Target, xyloglucan-specific endo-beta-1,4-glucanase A from Colletotrichum: MQFSSYLVSAMLAVTAVASPTPVSIDKRATKMCDAFGSVATGGFTIYHNNWGASKATSGSQCTTFESLKSGSVAWSTSWTWAGGQGQVKSYSNVALEKVNKQLSAVKSIPSKWTWSYTGSSIVADVAYDLWLAPSVGANNKYEIMIWLGALGGAGPISSTGKTIDTPTIAGTKWSLYSGPNGDTTVYSFVAPSQIKSFNGDLNLFFTYLTSKQGVAKTNVITSLQAGTEPFSGTNAVFKTSAYTLTVQ

Starting nanobody (VHH): QLQLQESGPGLVKPSETLSLTCTVSGGSIKGYKSIWGWIRQPPGKGLEWIGHIADGVYPLYNPSLENRVTISVDTSKNQFSLKLSSVTAADTAVYYCARFSPHHSSIPTGNPDYRGQGTLVTVSS

Predicted starting complex, target first:
Amino acid sequence: MQFSSYLVSAMLAVTAVASPTPVSIDKRATKMCDAFGSVATGGFTIYHNNWGASKATSGSQCTTFESLKSGSVAWSTSWTWAGGQGQVKSYSNVALEKVNKQLSAVKSIPSKWTWSYTGSSIVADVAYDLWLAPSVGANNKYEIMIWLGALGGAGPISSTGKTIDTPTIAGTKWSLYSGPNGDTTVYSFVAPSQIKSFNGDLNLFFTYLTSKQGVAKTNVITSLQAGTEPFSGTNAVFKTSAYTLTVQ
Amino acid sequence: QLQLQESGPGLVKPSETLSLTCTVSGGSIKGYKSIWGWIRQPPGKGLEWIGHIADGVYPLYNPSLENRVTISVDTSKNQFSLKLSSVTAADTAVYYCARFSPHHSSIPTGNPDYRGQGTLVTVSS
Repeated sequence: MQFSSYLVSAMLAVTAVASPTPVSIDKRATKMCDAFGSVATGGFTIYHNNWGASKATSGSQCTTFESLKSGSVAWSTSWTWAGGQGQVKSYSNVALEKVNKQLSAVKSIPSKWTWSYTGSSIVADVAYDLWLAPSVGANNKYEIMIWLGALGGAGPISSTGKTIDTPTIAGTKWSLYSGPNGDTTVYSFVAPSQIKSFNGDLNLFFTYLTSKQGVAKTNVITSLQAGTEPFSGTNAVFKTSAYTLTVQ
Repeated sequence: QLQLQESGPGLVKPSETLSLTCTVSGGSIKGYKSIWGWIRQPPGKGLEWIGHIADGVYPLYNPSLENRVTISVDTSKNQFSLKLSSVTAADTAVYYCARFSPHHSSIPTGNPDYRGQGTLVTVSS
């Protein structure tokens, strides 16, 4: 059951005789330029997440919540990062956290993501970042990245530097890489070219992993994130003009 | 399962250096995108992020503390440490060591994906 504020049941006589349409609530824009910060909106959280800023020799980043309209989130992050070649400086993202649902119980995860990048000499990725654990409350075991953009030669974690498969999922042929990151196994699906307007069922990636890569269906989704990892660039602006994600 | 345990003195005199060690078991502190750090909770207040070290070599500190704080890593012992110099009564708190994930957005709120049980450090003459 979703409750939205009925600030708008203010039709003067409360005359909504039809089922209420969910009310789109615009939130004030919020800009975050400190090391960290977050904004909760529409069941999502937008994170600034400047975790690796000290790897740079110079630069800065600010992340802005722009709007929430009919369940669609708009946000942006503006940055410049110099130095720390090949090293990630941040992951500004929109997140759905505490999903806590077994893969076997998920019917679909429809998501839409429209984005753009401007700036000079950008090295970055644009990716979903999805997390699985063996059970609720357990440590995450799998990180699944879906790279919609690989700008300036950015590349994923890989044990061998080679793909492990090239599956067709949601009408696209992905290059799949795998490698460890600490205690987790990372699977990275890299699009053959930038997908600036994605519309697909993210559960299809999980179904591939459970059928072809030995990921157990008893794993639990812990969080579902979408954002950008900057490596370097000048006067860069990443813009998400529309983002939706639901777990069914 | 990853476990973090704080150790160090529970009582520190004003103007001295607070020194704590975190011992990590059930996993390695080495790794790409690994973030290890410290948070604290003063009596009756919320959690405060002190700082962290990324990839074993890249420290980032809370600006309010940066002139007094050092975080370092000893990979041979699978440990990392906190030194906070020139302490005052305002530094009395429960101190937690923690792991953060760059892809888990909990860092800004002081909500790590793993933390120790905490250790009370009292600054008192």

The site spans strands, loops and a helical stretch of the target. It mixes aromatic residues (Phe36, Tyr47, Trp51, Trp131) with polar ones (Asn49, Ser54, Asn93, Asn181) and charged ones (Lys55, Glu97, Glu143, Asp183, Glu229). Numbering runs sequentially along each chain and follows no antibody scheme.

Every structure and every effect on binding here is computed, not measured. The starting nanobody has no reliably predicted pose. Each variant is built on the incumbent, the best design up to that point, and compared with it.

## Variant 1: Ser106→Asp

Ser106 lies in the binder's CDR3 and has no assignable contacts in the starting design. With Asp here, the nanobody is more likely to bind, by the model, and becomes the incumbent. A defined pose emerges, with Asp106 against target Tyr47. That packing may help seat the loop, though no salt bridge points to a role for the charge.

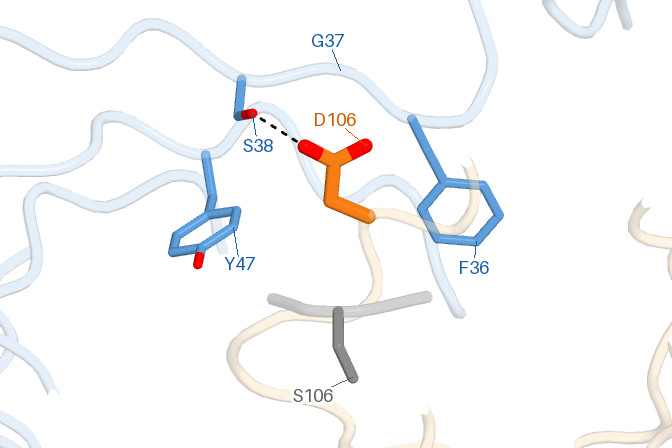
Ser106→Asp with the old binder laid onto the new pose, showing the old side chain in gray, the new in orange, and target Phe36, Gly37, Ser38 and Tyr47 in blue. Each close-up shows one of several predicted models, with close polar atoms joined by dashes; the text goes by what most predictions agree on, which may be fewer bonds.

## Variant 2: Tyr58→His

In CDR2, Tyr58 rests against target Lys55 and hydrogen-bonds through its backbone to target Ser54. The His variant underperforms in silico and is dropped. The nanobody can no longer be placed with confidence, perhaps because the smaller, more polar ring covers the lysine's aliphatic stem less well.

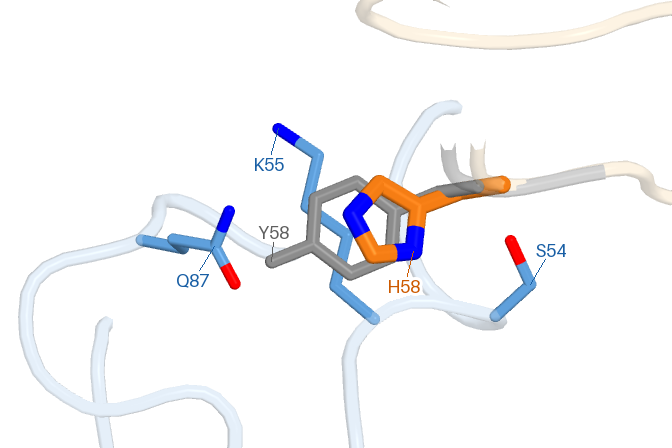
Tyr58→His, with target Ser54, Lys55 and Gln87.

## Variant 3: Thr109→Phe

Thr109 in CDR3 makes no consistent contact with the target. Phe is predicted to destabilize the complex, so Thr stays. The new ring only grazes target Ser4, outside the site, and the contacts do not explain the loss.

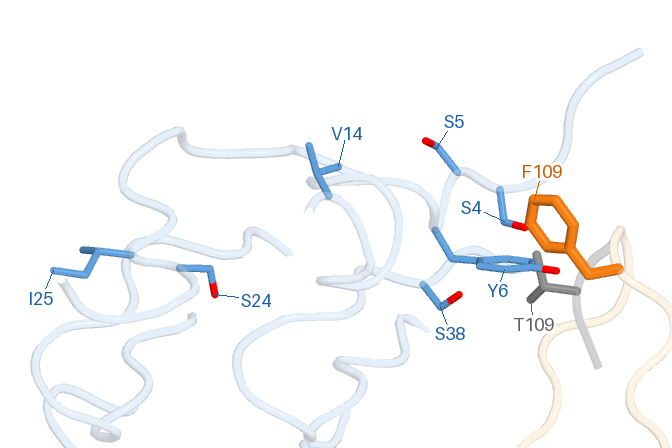
Thr109→Phe, with target residues including Ser4, Tyr6 and Ser38.

## Variant 4: Leu60→Ile

CDR2 residue Leu60 lies against target Ser54. By the model, the Ile variant is far less likely to bind, and the incumbent stands. No reliable pose remains. Since the two side chains are isomers, shape is the likely cause: branching next to the backbone may fit this position poorly.

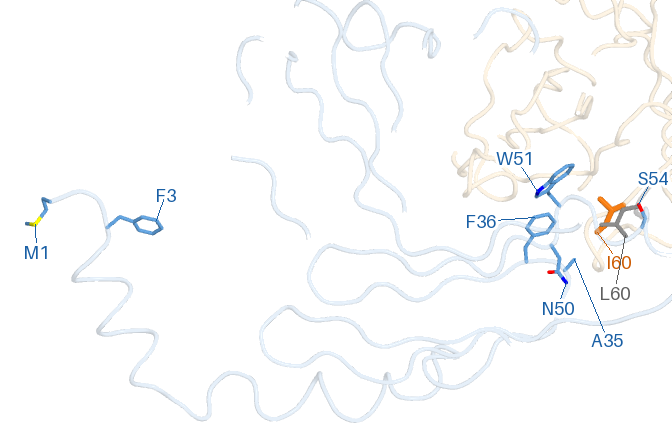
Leu60→Ile, with target residues including Phe36, Trp51 and Ser54.

## Variant 5: Ser34→Leu

Ser34 sits in CDR1 without a regular partner on the target. The Leu variant outperforms the incumbent in silico and replaces it. Leu34 has no persistent contact either, so any benefit is presumably indirect, perhaps through the conformation of CDR1.

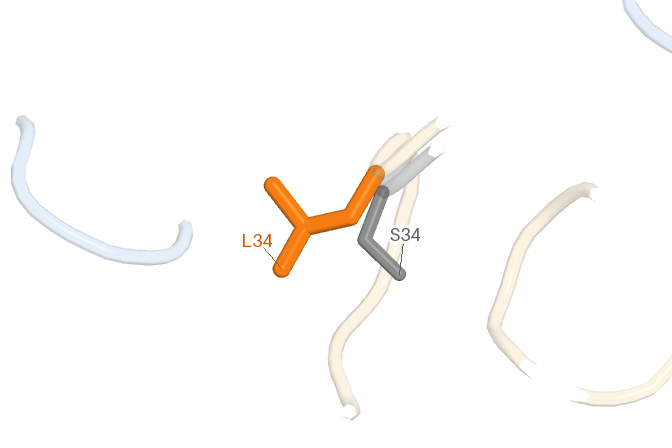
Ser34→Leu, with no target residue close enough to draw.

## Variant 6: Ser105→Asn

Ser105 in CDR3 only brushes target Phe36, Tyr47 and Asn49. Asn is predicted to stabilize the complex and is carried forward. It packs against Tyr47 and hydrogen-bonds to target Asn49 and Asn93, while binder His103 gives up its backbone bond to Asn93. The longer amide, both donor and acceptor, probably reaches polar partners that serine cannot.

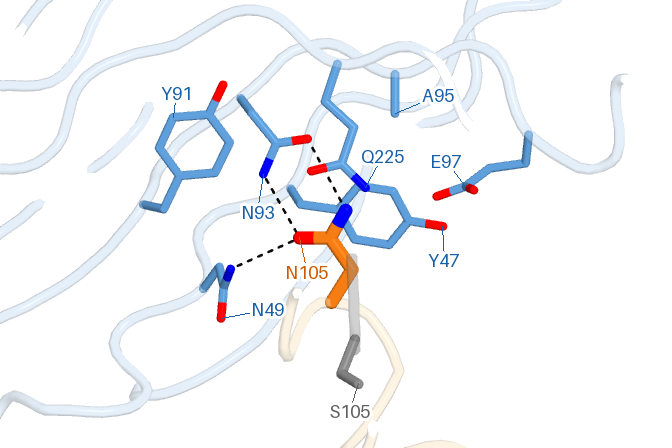
Ser105→Asn, with target residues including Tyr47, Asn49, Asn93 and Glu97.

## Variant 7: Leu60→Arg

This substitution puts a long, charged side chain where Leu60 of CDR2 meets target Ser54. It underperforms by a wide margin in silico and is discarded. Arg60 lies against target Ala35 instead, and binder Asp113 loses its backbone hydrogen bond to target Asn139. Together with the Ile result, this suggests that both leucine's shape and its nonpolar character matter.

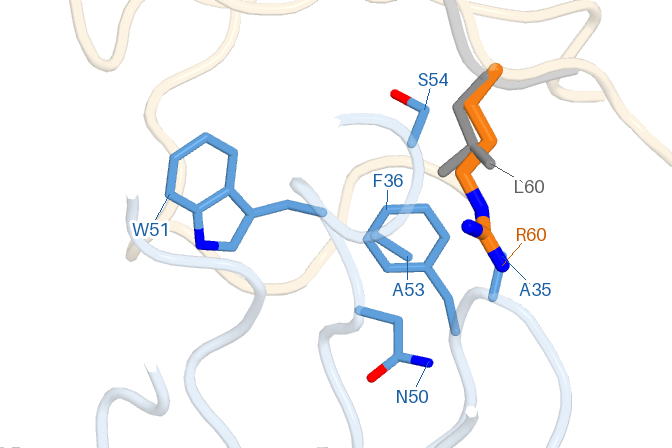
Leu60→Arg, with target residues including Ala35, Trp51 and Ser54.

## Variant 8: Arg99→Tyr

Arg99, at the start of CDR3, forms a salt bridge with target Asp183. The model rates the Tyr variant more likely to bind, making it the incumbent. The salt bridge is gone and Tyr99 merely skims target Gly182, so the contacts do not account for the gain. The ring may support the base of the loop.

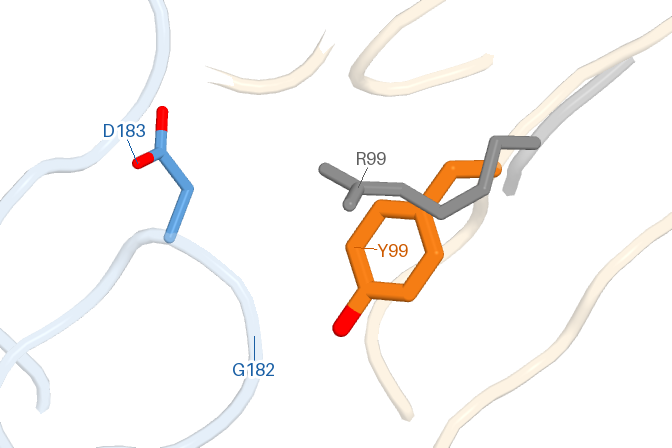
Arg99→Tyr, with target Gly182 and Asp183.

## Variant 9: Pro102→Ser

Pro102 in CDR3 sits against target Trp51 and makes a backbone hydrogen bond to target Asn49. The Ser variant performs about the same in silico, and Pro is retained. Ser102 keeps both interactions and adds a backbone bond to Trp51, which may offset the loss of proline's rigidity.

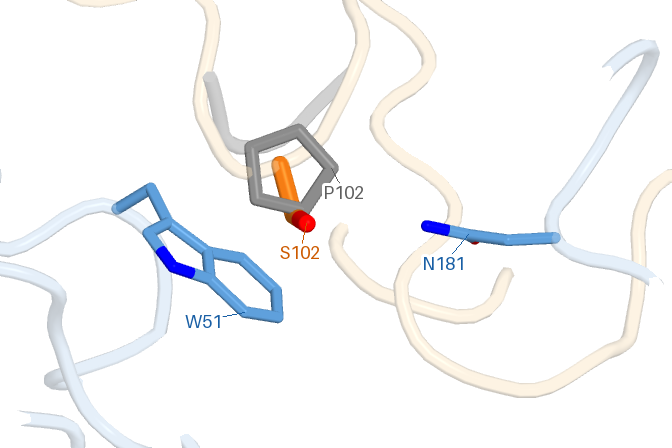
Pro102→Ser, with target Trp51 and Asn181.

## Variant 10: Leu34→Gln

In the incumbent, Leu34 of CDR1 lightly touches target Asn181 and Gly182. Gln leaves the predicted stability of the complex essentially unchanged and is not adopted. It hydrogen-bonds to Asn181, and binder Lys33 gains contact with target Val88. The new bond may only repay the cost of taking water away from the amide.

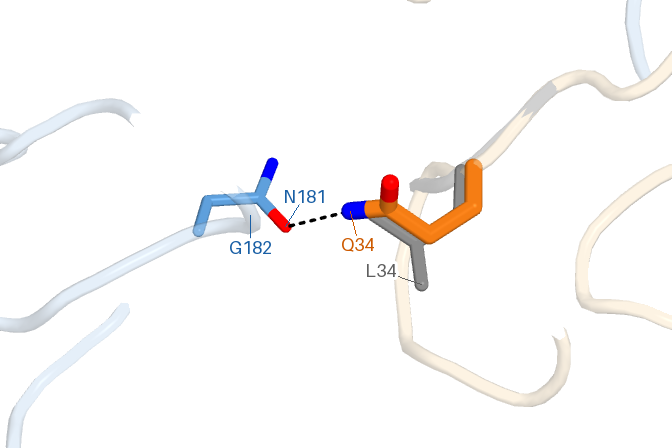
Leu34→Gln, with target Asn181 and Gly182.

## Variant 11: Pro59→Leu

The backbone of Pro59 in CDR2 hydrogen-bonds to target Ser54. Leu is predicted to destabilize the complex severely, so Pro stays. Leu59 keeps that bond, but neighboring Tyr58 loses its own backbone bond and packing with Ser54, and binder Asp113 loses its bond to target Asn139. Proline probably holds this stretch in the shape that meets Ser54.

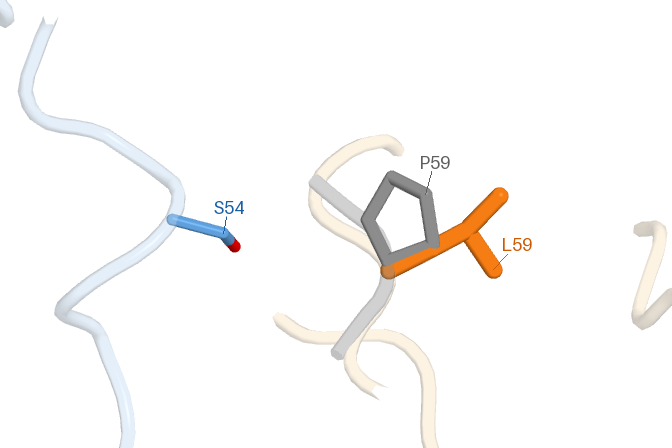
Pro59→Leu, with target Ser54.

## Variant 12: Asn105→Thr

Asn105 of CDR3 now contacts target Tyr47 and hydrogen-bonds to target Asn49, Asn93 and Glu97. With Thr, binding is much less likely by the model, and Asn is kept. Thr105 leans on target Phe36 and Asn49 without those bonds, and the pose shifts. Binder Tyr32 gains a backbone bond to target Asn181, but binder Asp113 and Tyr114 lose their links to target Asn139 and Asp183, respectively. Like serine, threonine seems too short for this polar cluster.

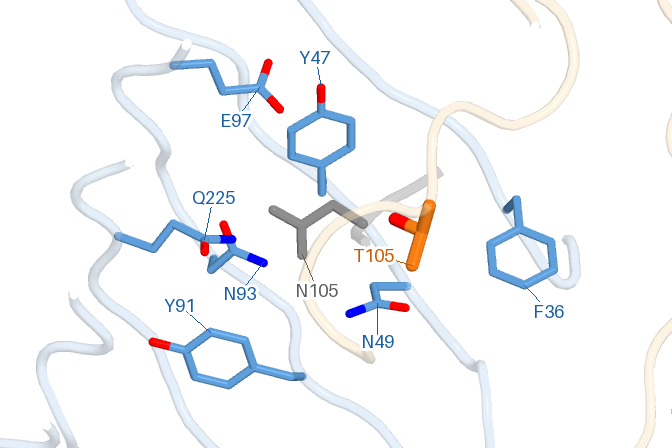
Asn105→Thr, with target residues including Phe36, Tyr47, Asn49 and Asn93.

## Variant 13: Pro102→Tyr

An aromatic ring replaces CDR3's Pro102, which touches target Trp51 and bonds through its backbone to target Asn49. The variant greatly underperforms in silico and is set aside. Tyr102 contacts target Trp51 and Trp131 but lacks the Asn49 bond. Given that Ser is tolerated, bulk is the likely problem.

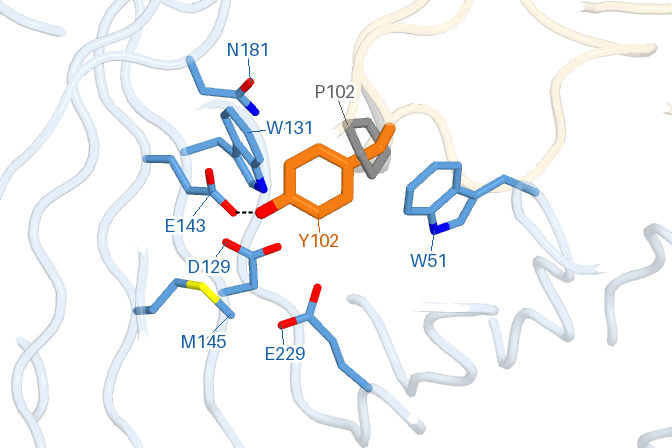
Pro102→Tyr, with target residues including Trp51, Trp131 and Glu143.

## Variant 14: Lys33→Arg

Lys33 in CDR1 lies along target Trp51, forms a salt bridge with target Glu229 and makes a backbone bond to target Asn181. Arg is predicted to stabilize the complex, and this variant takes over as incumbent. Arg33 keeps those interactions, adds a salt bridge to target Glu143, and gains packing and a side-chain hydrogen bond with Asn181. Its broad guanidinium group probably spans the glutamates better than lysine's amine can.

Elsewhere, binder Tyr32 gains a backbone bond to Asn181, and binder Pro102 and His103 meet target Trp131 and Asn140, respectively. Pro102 loses its bond to target Asn49, and binder Tyr114 its packing against target Asn139.

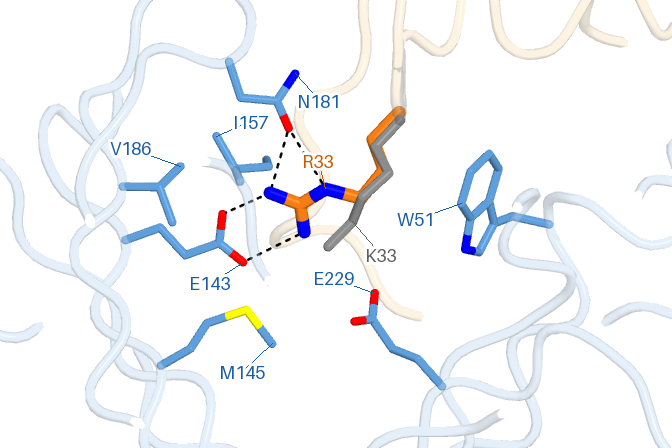
Lys33→Arg, with target residues including Trp51, Glu143, Asn181 and Glu229.

## Variant 15: Leu34→Arg

Leu34 of CDR1 is in marginal contact with target Asn181 and Gly182. The model finds the Arg variant far less likely to bind, so Leu remains. Arg34 just reaches target Gly182 and Asp183, with no salt bridge. Hydrogen bonds are lost from binder Arg33, Asn105 and Asp113 to target Asn181, Gln225 and Asn139, respectively. As Leu and Gln fare alike, the extra length or charge may be what disturbs the interface.

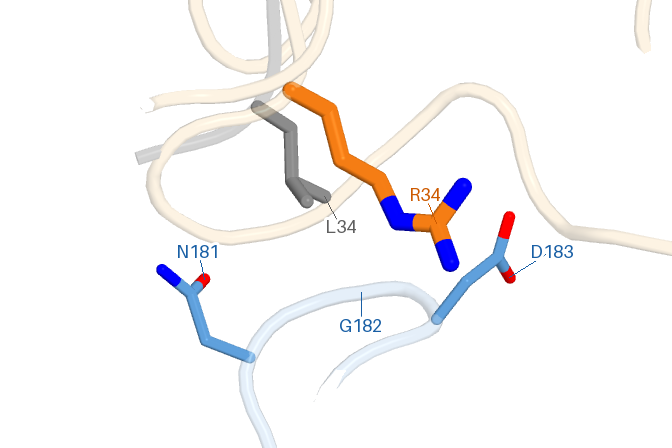
Leu34→Arg, with target Asn181, Gly182 and Asp183.

## Variant 16: Ala54→Ile

Ala54 in CDR2 sets its methyl group against target Trp51. Ile is predicted to destabilize the complex strongly and is not kept. It still contacts Trp51, but binder Ile35 no longer does. Binder Arg33 loses its packing and side-chain bond with target Asn181, while binder Leu34 settles against target Asn181 and Gly182. The larger side chain probably crowds the residues around the tryptophan.

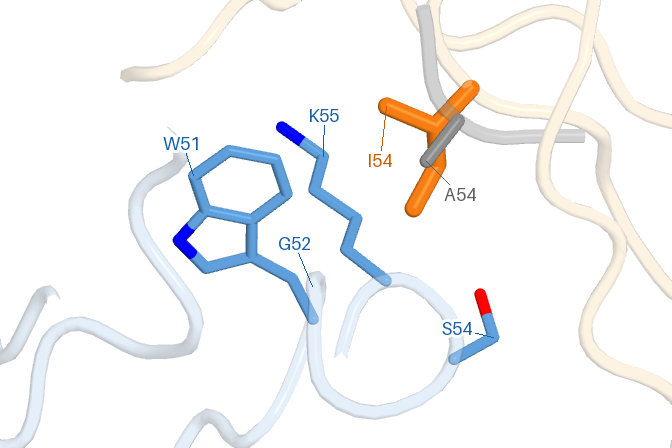
Ala54→Ile, with target Trp51, Gly52, Ser54 and Lys55.

## The resulting design

The best design carries Lys33→Arg/Ser34→Leu/Arg99→Tyr/Ser105→Asn/Ser106→Asp. It far outperforms the start in silico, and its interface is predicted with confidence.

Final sequence: QLQLQESGPGLVKPSETLSLTCTVSGGSIKGYRLIWGWIRQPPGKGLEWIGHIADGVYPLYNPSLENRVTISVDTSKNQFSLKLSSVTAADTAVYYCAYFSPHHNDIPTGNPDYRGQGTLVTVSS

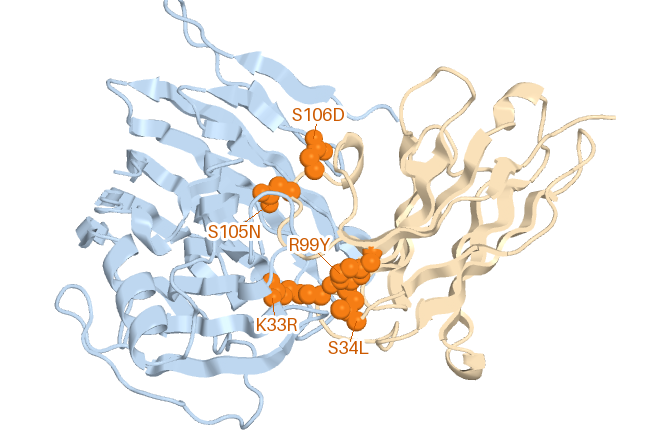
The whole final complex, with the target in pale blue, the binder in pale orange and the side chains that differ from the start as orange spheres.

## What the predictions favor

The predictions favor polar side chains with the reach to engage several partners. Arg at binder position 33 pairs with target Glu143 and Glu229, and Asn at 105 bonds to target Asn49, Asn93, Glu97 and Gln225. The target's aromatic residues supply much of the packing surface. Trp51 meets binder Arg33, Ile35, His52, Ala54 and Leu60, while Phe36 meets binder Trp49, His52, Ile107 and Pro108. Tyr47 supports binder Asn105 and Asp106, and Trp131 supports binder Pro102 and His103.

In CDR2, the model prefers Tyr58, Pro59 and Leu60 left intact near target Ser54 and Lys55. Small side chains suit binder positions 54 (Ala) and 102 (Pro or Ser). A medium, uncharged residue at 34 (Leu or Gln) and Tyr at 99 are also favored, although neither position makes much direct contact.

The substitutions to avoid, by these predictions, are added bulk at binder positions 54, 102 or 109, Arg at 34 or 60, and beta-branched residues at 60 or 105.